# Exploring a minibinder against ubiquitin-related modifier 1

How can a small helical protein cover a surface where greasy leucines lie beside charged carboxylates? Nonpolar side chains benefit from burial, whereas acidic groups and exposed backbone need new partners if they are to give up water. This site on ubiquitin-related modifier 1 from Kluyveromyces lactis makes both demands.

Target sequence: MVRVIIEFLGGLDVIVKKQRQYKVDVQLDGKDEINVGDLIQWIVDNLIEHEGDVNVFLENDSIRPGILTLINDTDWELEGEKEYVLEDGDVVSFTSTLHGG

Starting binder, 66 residues: NRQEEIERLVRQIHQSLDQQKPLKEEKRALKAQGGGSQEAIAIVEARQAPVRPITRALVNRLDAAQ

Backbone model:
Amino acid sequence: MVRVIIEFLGGLDVIVKKQRQYKVDVQLDGKDEINVGDLIQWIVDNLIEHEGDVNVFLENDSIRPGILTLINDTDWELEGEKEYVLEDGDVVSFTSTLHGG
Amino acid sequence: NRQEEIERLVRQIHQSLDQQKPLKEEKRALKAQGGGSQEAIAIVEARQAPVRPITRALVNRLDAAQ
């Protein structure tokens, strides 16, 4: 189990019940460690309201290119992307940049 | 105007993340050297610390502009 803060910014909150921040305890059976890939699947399974909205978040089973993904305000690519093992208090933010102005 | 501000903020966010990239790479290299590098890692983390609030402020401004 890991306690994390998830942010949905840049209008992305509309696919997760119009809530911009989630403070959640994530636990998956048989897993001692929870990585960002596990969190993404947890978000799809628990927070995204409508099945059709998954394609606003994911493309080809990965975060859509226009979504800025940060772990503690650091680009997730520098942390290992889906393989970054989450720690208690981590802030994972997803910010849509596709519709500037 | 609003569209120009959003595009500028996106560019500034990417620039702030690019500033963190060499620091993160340096930290990864120090960790690969094994034990005994904790003080050097802490120095790199201290250099990273001022950039994170800049990134956060820019992300918050982008979010508010949309």

All structures and binding effects described here are computed predictions rather than measurements. Each variant is made from, and compared with, the best design so far, called the parent. Changes are always in the binder.

## L17R, R56K and Q66T

Q: What follows from L17R in helix 1, R56K in helix 2 and Q66T in the terminal loop?

A: Predicted affinity is about the same, so the parent stays. Binder L17 lies against target L70, T74 and D75. Arginine keeps D75, reaches target L78 and forms a salt bridge with target E77. Binder K56 retains the salt bridge to target D73 but loses the one to target E7, while T66 trades a hydrogen bond to the target's S96 backbone for contact with its H99. The binder also shifts, and gains may offset losses.

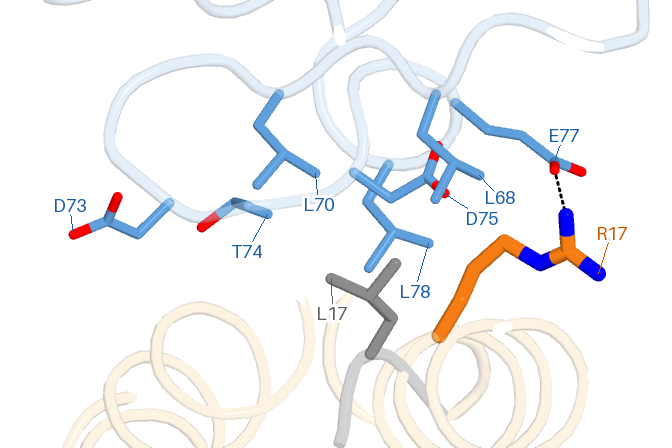
L17R, with the old side chain gray, the new one orange and target residues, including L70, D75 and E77, blue. Only one of the repeated predictions is pictured each time, with dashes for its possible hydrogen bonds; only those that persist from model to model count as bonds in the text.

## K21R

Q: Does it matter whether lysine or arginine carries this positive charge in helix 1?

A: K21R is predicted to be tolerated, without a gain, and is not kept. Contact with target L78 gives way to a salt bridge with target E77, and binder D63 loses its hydrogen bond to the target's G10 backbone. A new charge pair need not mean a net benefit.

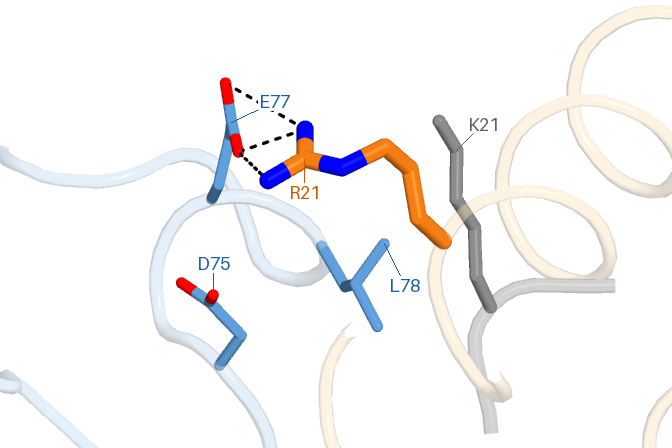
K21R beside target D75, E77 and L78.

## N60L

Q: What happens when N60L makes a helix 2 position nonpolar?

A: The variant ranks level with the parent, which is retained. Neither side chain touches the target consistently, so the leucine probably has little to bury itself against.

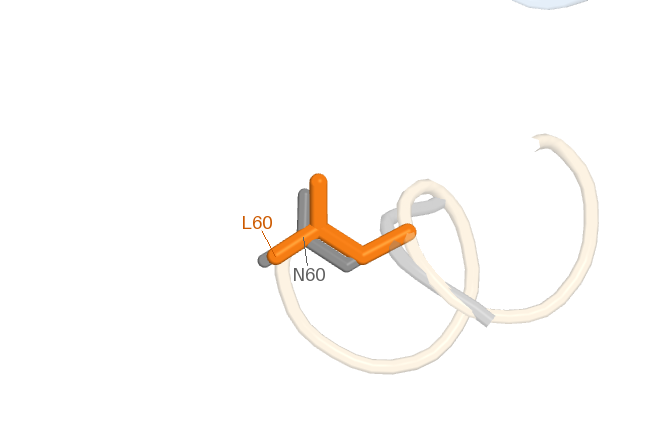
N60L, with no target residue near enough to draw.

## I6T

Q: How does I6T, adding a hydroxyl early in helix 1, fare?

A: Predicted affinity holds steady, and I6 stays. Neither residue has a lasting target contact in this comparison. Elsewhere, binder Q66 gains a hydrogen bond to target H99, to no evident advantage.

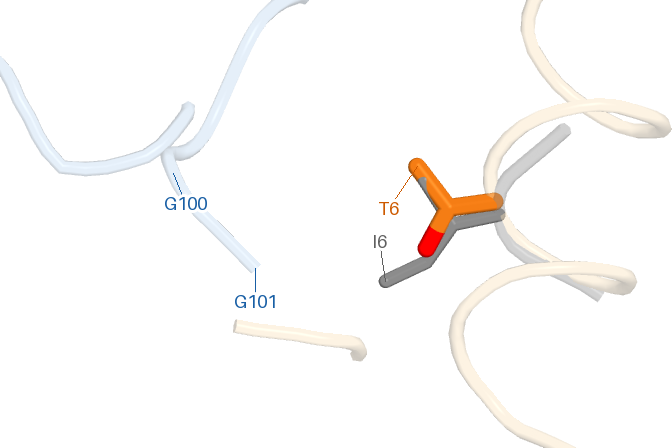
I6T with target G100 and G101.

## L17T, Q20Y and L62H

Q: What comes of L17T and Q20Y in helix 1, together with L62H in helix 2?

A: The set is predicted to be tolerated, and the parent stands. Binder T17 keeps target T74 and D75 but loses L70. Binder Q20 hydrogen-bonds to target T74 and the D73 backbone, whereas tyrosine finds no stable partner. Binder H62 rests against target T95 and T97, which leucine only grazes, and this may compensate.

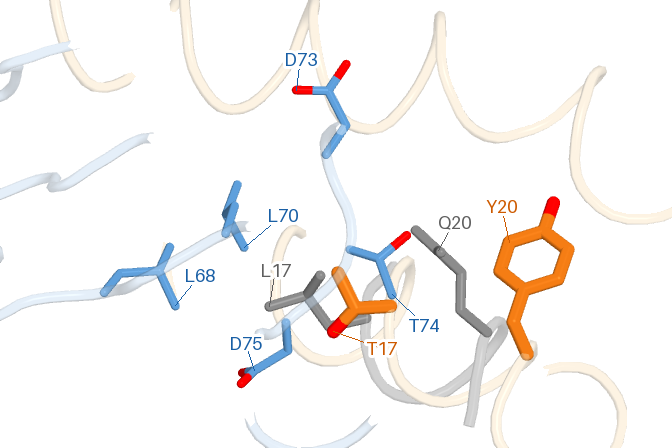
L17T and Q20Y near target L70, D73, T74 and D75.

## Q3T, L17F and R56Y

Q: How do Q3T and L17F in helix 1 combine with R56Y in helix 2?

A: Predicted affinity falls, and the variant is dropped. In the parent, L17 touches target L70, T74 and D75, R56 pairs with target E7 and D73, and Q3 has no regular partner. The variant cannot be placed reliably on the target, so its contacts are unknown. Removing a positive charge beside acidic residues is a plausible cost, but no change is isolated.

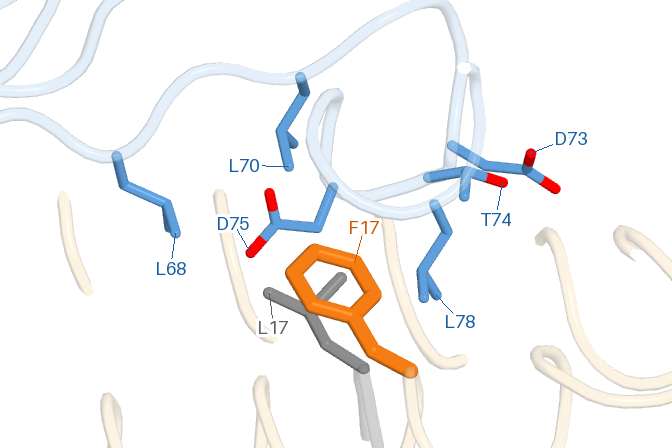
L17F among target L68, L70, D75 and L78.

## T55I

Q: What is the effect of T55I, exchanging one branched side chain for another in helix 2?

A: Predicted affinity rises sharply, and this variant becomes the parent. Threonine sits against target D73, while isoleucine only brushes target L70 and D73. Binder Q20 gains packing with target T74 and a hydrogen bond to the target's D75 backbone. Isoleucine's light contacts hardly explain so large a gain. Perhaps a nonpolar group is easier to shield from water near L70, or it steadies the helix.

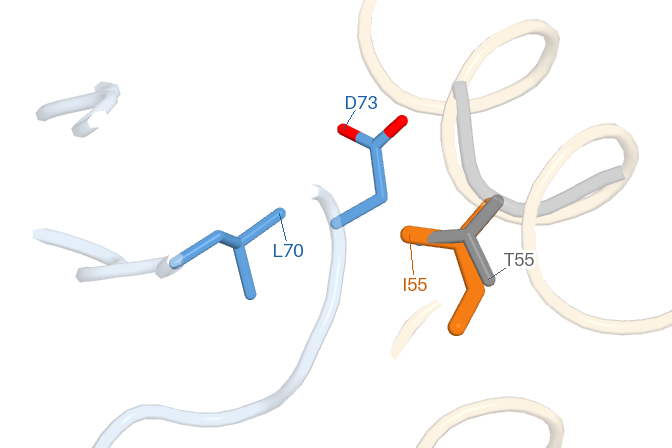
T55I beside target L70 and D73.

## I55N

Q: And if I55N puts an amide at the same position?

A: The variant ranks lower, so I55 stays. Asparagine hydrogen-bonds to the backbone of target D73, but binder Q20 loses its bonds to the target's D73 and D75 backbone, along with its packing on T74. Both polar residues tried here rank below isoleucine, suggesting that nonpolar character matters more than a direct hydrogen bond.

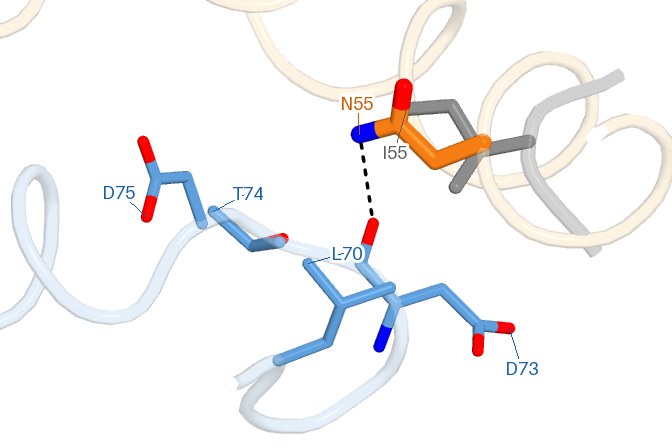
I55N with target L70, D73, T74 and D75.

## V10T and K21R

Q: What do V10T and K21R do together in helix 1?

A: They leave predicted affinity essentially unchanged and are not carried forward. Threonine, similar to valine in shape, keeps the contact with target T97 and adds a hydrogen bond to target H99. Binder R21 pairs with target E77, this time preserving contact with target L78. The new polar bonds may only repay the cost of displacing water.

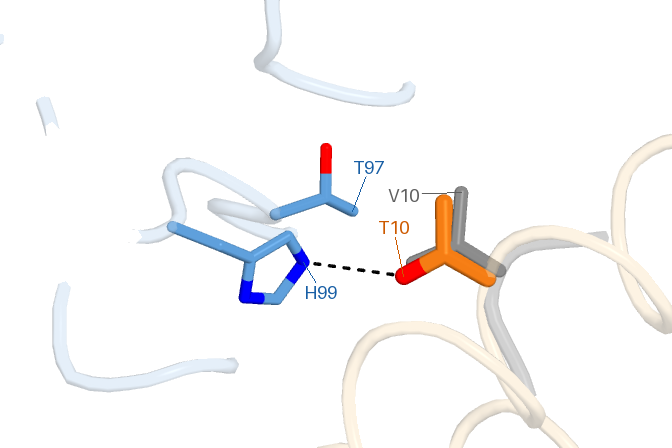
V10T beside target T97 and H99.

## V10Y and Q20N

Q: What if V10Y enlarges one helix 1 side chain while Q20N shortens another?

A: By the model, this variant is much less likely to bind, and it is set aside. Binder Y10 still meets target T97. N20 loses glutamine's hold on target D73, T74 and D75 and merely skims L78, while binder K24 loses its salt bridge to target E79. The shorter amide may fail to reach the loop. However, an earlier variant with Q20Y loses its loop contacts without a net penalty, so the bulk of Y10 could also be responsible.

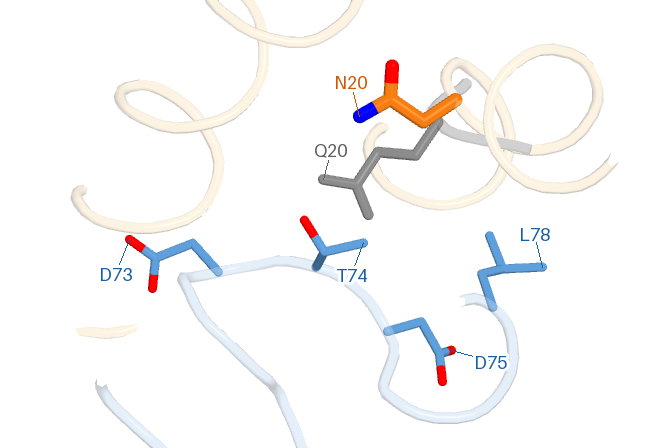
Q20N with target D73, T74, D75 and L78.

## E4R, K21R and K24H

Q: How does rearranging the charges of helix 1 through E4R, K21R and K24H turn out?

A: Predicted affinity is far higher, and all three changes enter the parent. Binder R21 adds a salt bridge to target E77 while staying against L78. Binder H24 gives up lysine's salt bridge to target E79, keeps touching L78 and hydrogen-bonds to its backbone. R4, like E4, has no persistent contact, though its charge may suit this acidic site. K21R brings no gain in earlier variants, so the other changes or the combination probably matter.

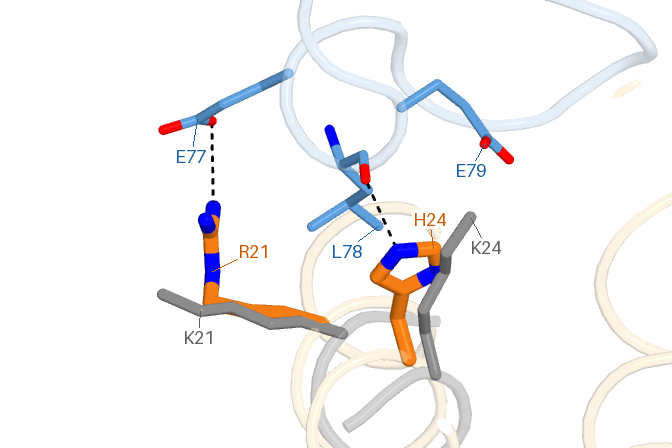
K24H and K21R beside target E77, L78 and E79.

## L17Y

Q: What does L17Y, in helix 1, do on its own?

A: It is predicted to be severely damaging, so leucine remains. In this parent, L17 touches target D75. Tyrosine adds target E77 and L78, with a hydrogen bond to E77, but binder Q20 loses its contacts with target D73, T74 and D75. Variants with arginine or threonine here rank level, while those with an aromatic ring rank lower, suggesting that a rigid ring disturbs the neighboring fit.

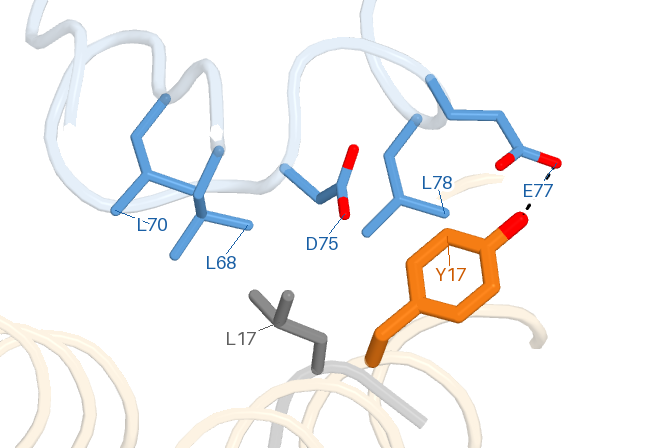
L17Y among target L70, D75, E77 and L78.

## I13L and D63N

Q: What results from I13L in helix 1 and D63N in helix 2, both of which preserve size?

A: Predicted affinity falls steeply, and neither is kept. Either residue at binder position 13 touches target L68. Binder D63 forms a salt bridge with target R20 and a hydrogen bond to the target's G10 backbone. Asparagine loses both, although it still meets target L9 and hydrogen-bonds to R20. The missing charge is a likely cause, but I13L may contribute.

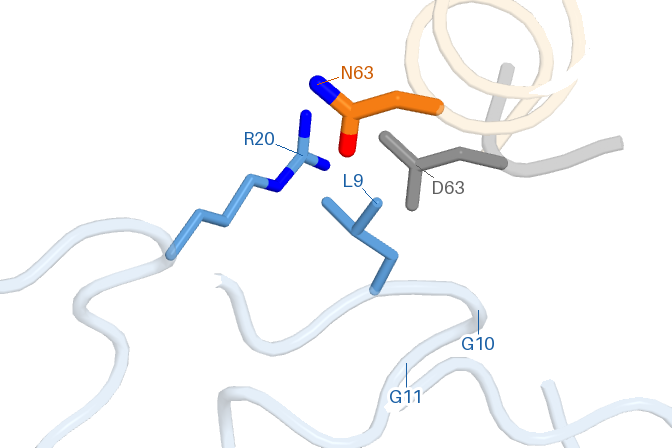
D63N with target L9, G10, G11 and R20.

## H14F and P50V

Q: What about H14F in helix 1 with P50V in helix 2?

A: The pair is predicted to be advantageous and is carried forward. Neither position has a sustained target contact before or after, so contacts do not explain the gain. Replacing proline may favor a regular helix, but the changes are not tested separately.

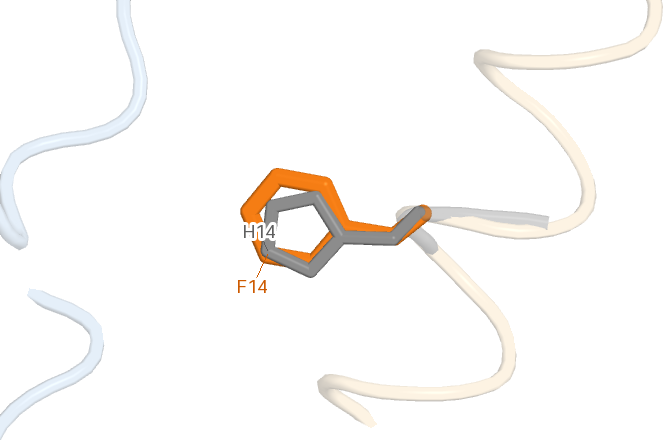
H14F, with no target residue close enough to show.

## What the target asks of a binder

The best design overall carries E4R, H14F, K21R, K24H, P50V and T55I, and its predicted affinity is far higher than that of the starting binder.

Final sequence: NRQREIERLVRQIFQSLDQQRPLHEEKRALKAQGGGSQEAIAIVEARQAVVRPIIRALVNRLDAAQ

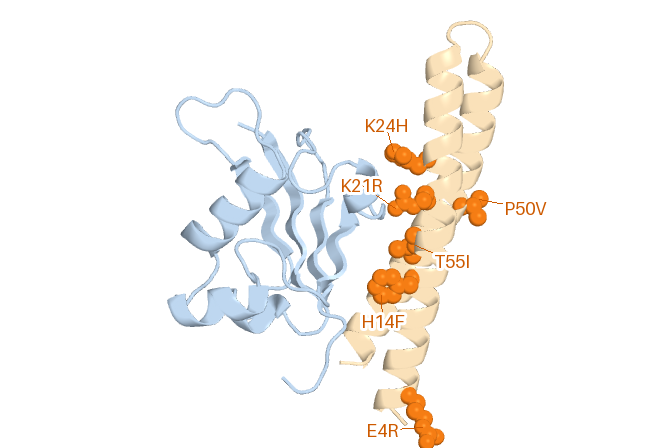
The final complex, with the target pale blue, the binder pale orange and side chains that differ from the start as orange spheres.

Along binder helix 1, the predictions favor a compact residue at position 10 against target T97, leucine at 17 against D75, and glutamine at 20 reaching the D73 and D75 backbone. Binder R21 and H24, favored as a set with R4, engage target E77 and L78, while binder Q3 and I6 rest against target H99.

Along helix 2, the clearest preference is nonpolar isoleucine at 55, near target L70. The favored design also keeps binder R52 against target D73, R56 paired with target E7 and D73, and a carboxylate at 63 facing target R20. Beyond the helix, binder Q66 bonds to the target's S96 backbone and H99. Away from the interface, binder F14 and V50 are favored as a pair.

The predictions argue against an aromatic ring at binder position 17 and a small polar residue at 55. Less certainly, because the changes come in groups, they disfavor removing the charge at 56 or 63 and combining a bulky residue at 10 with a shorter one at 20. Judge any new hydrogen bond or salt bridge alongside the contacts it displaces.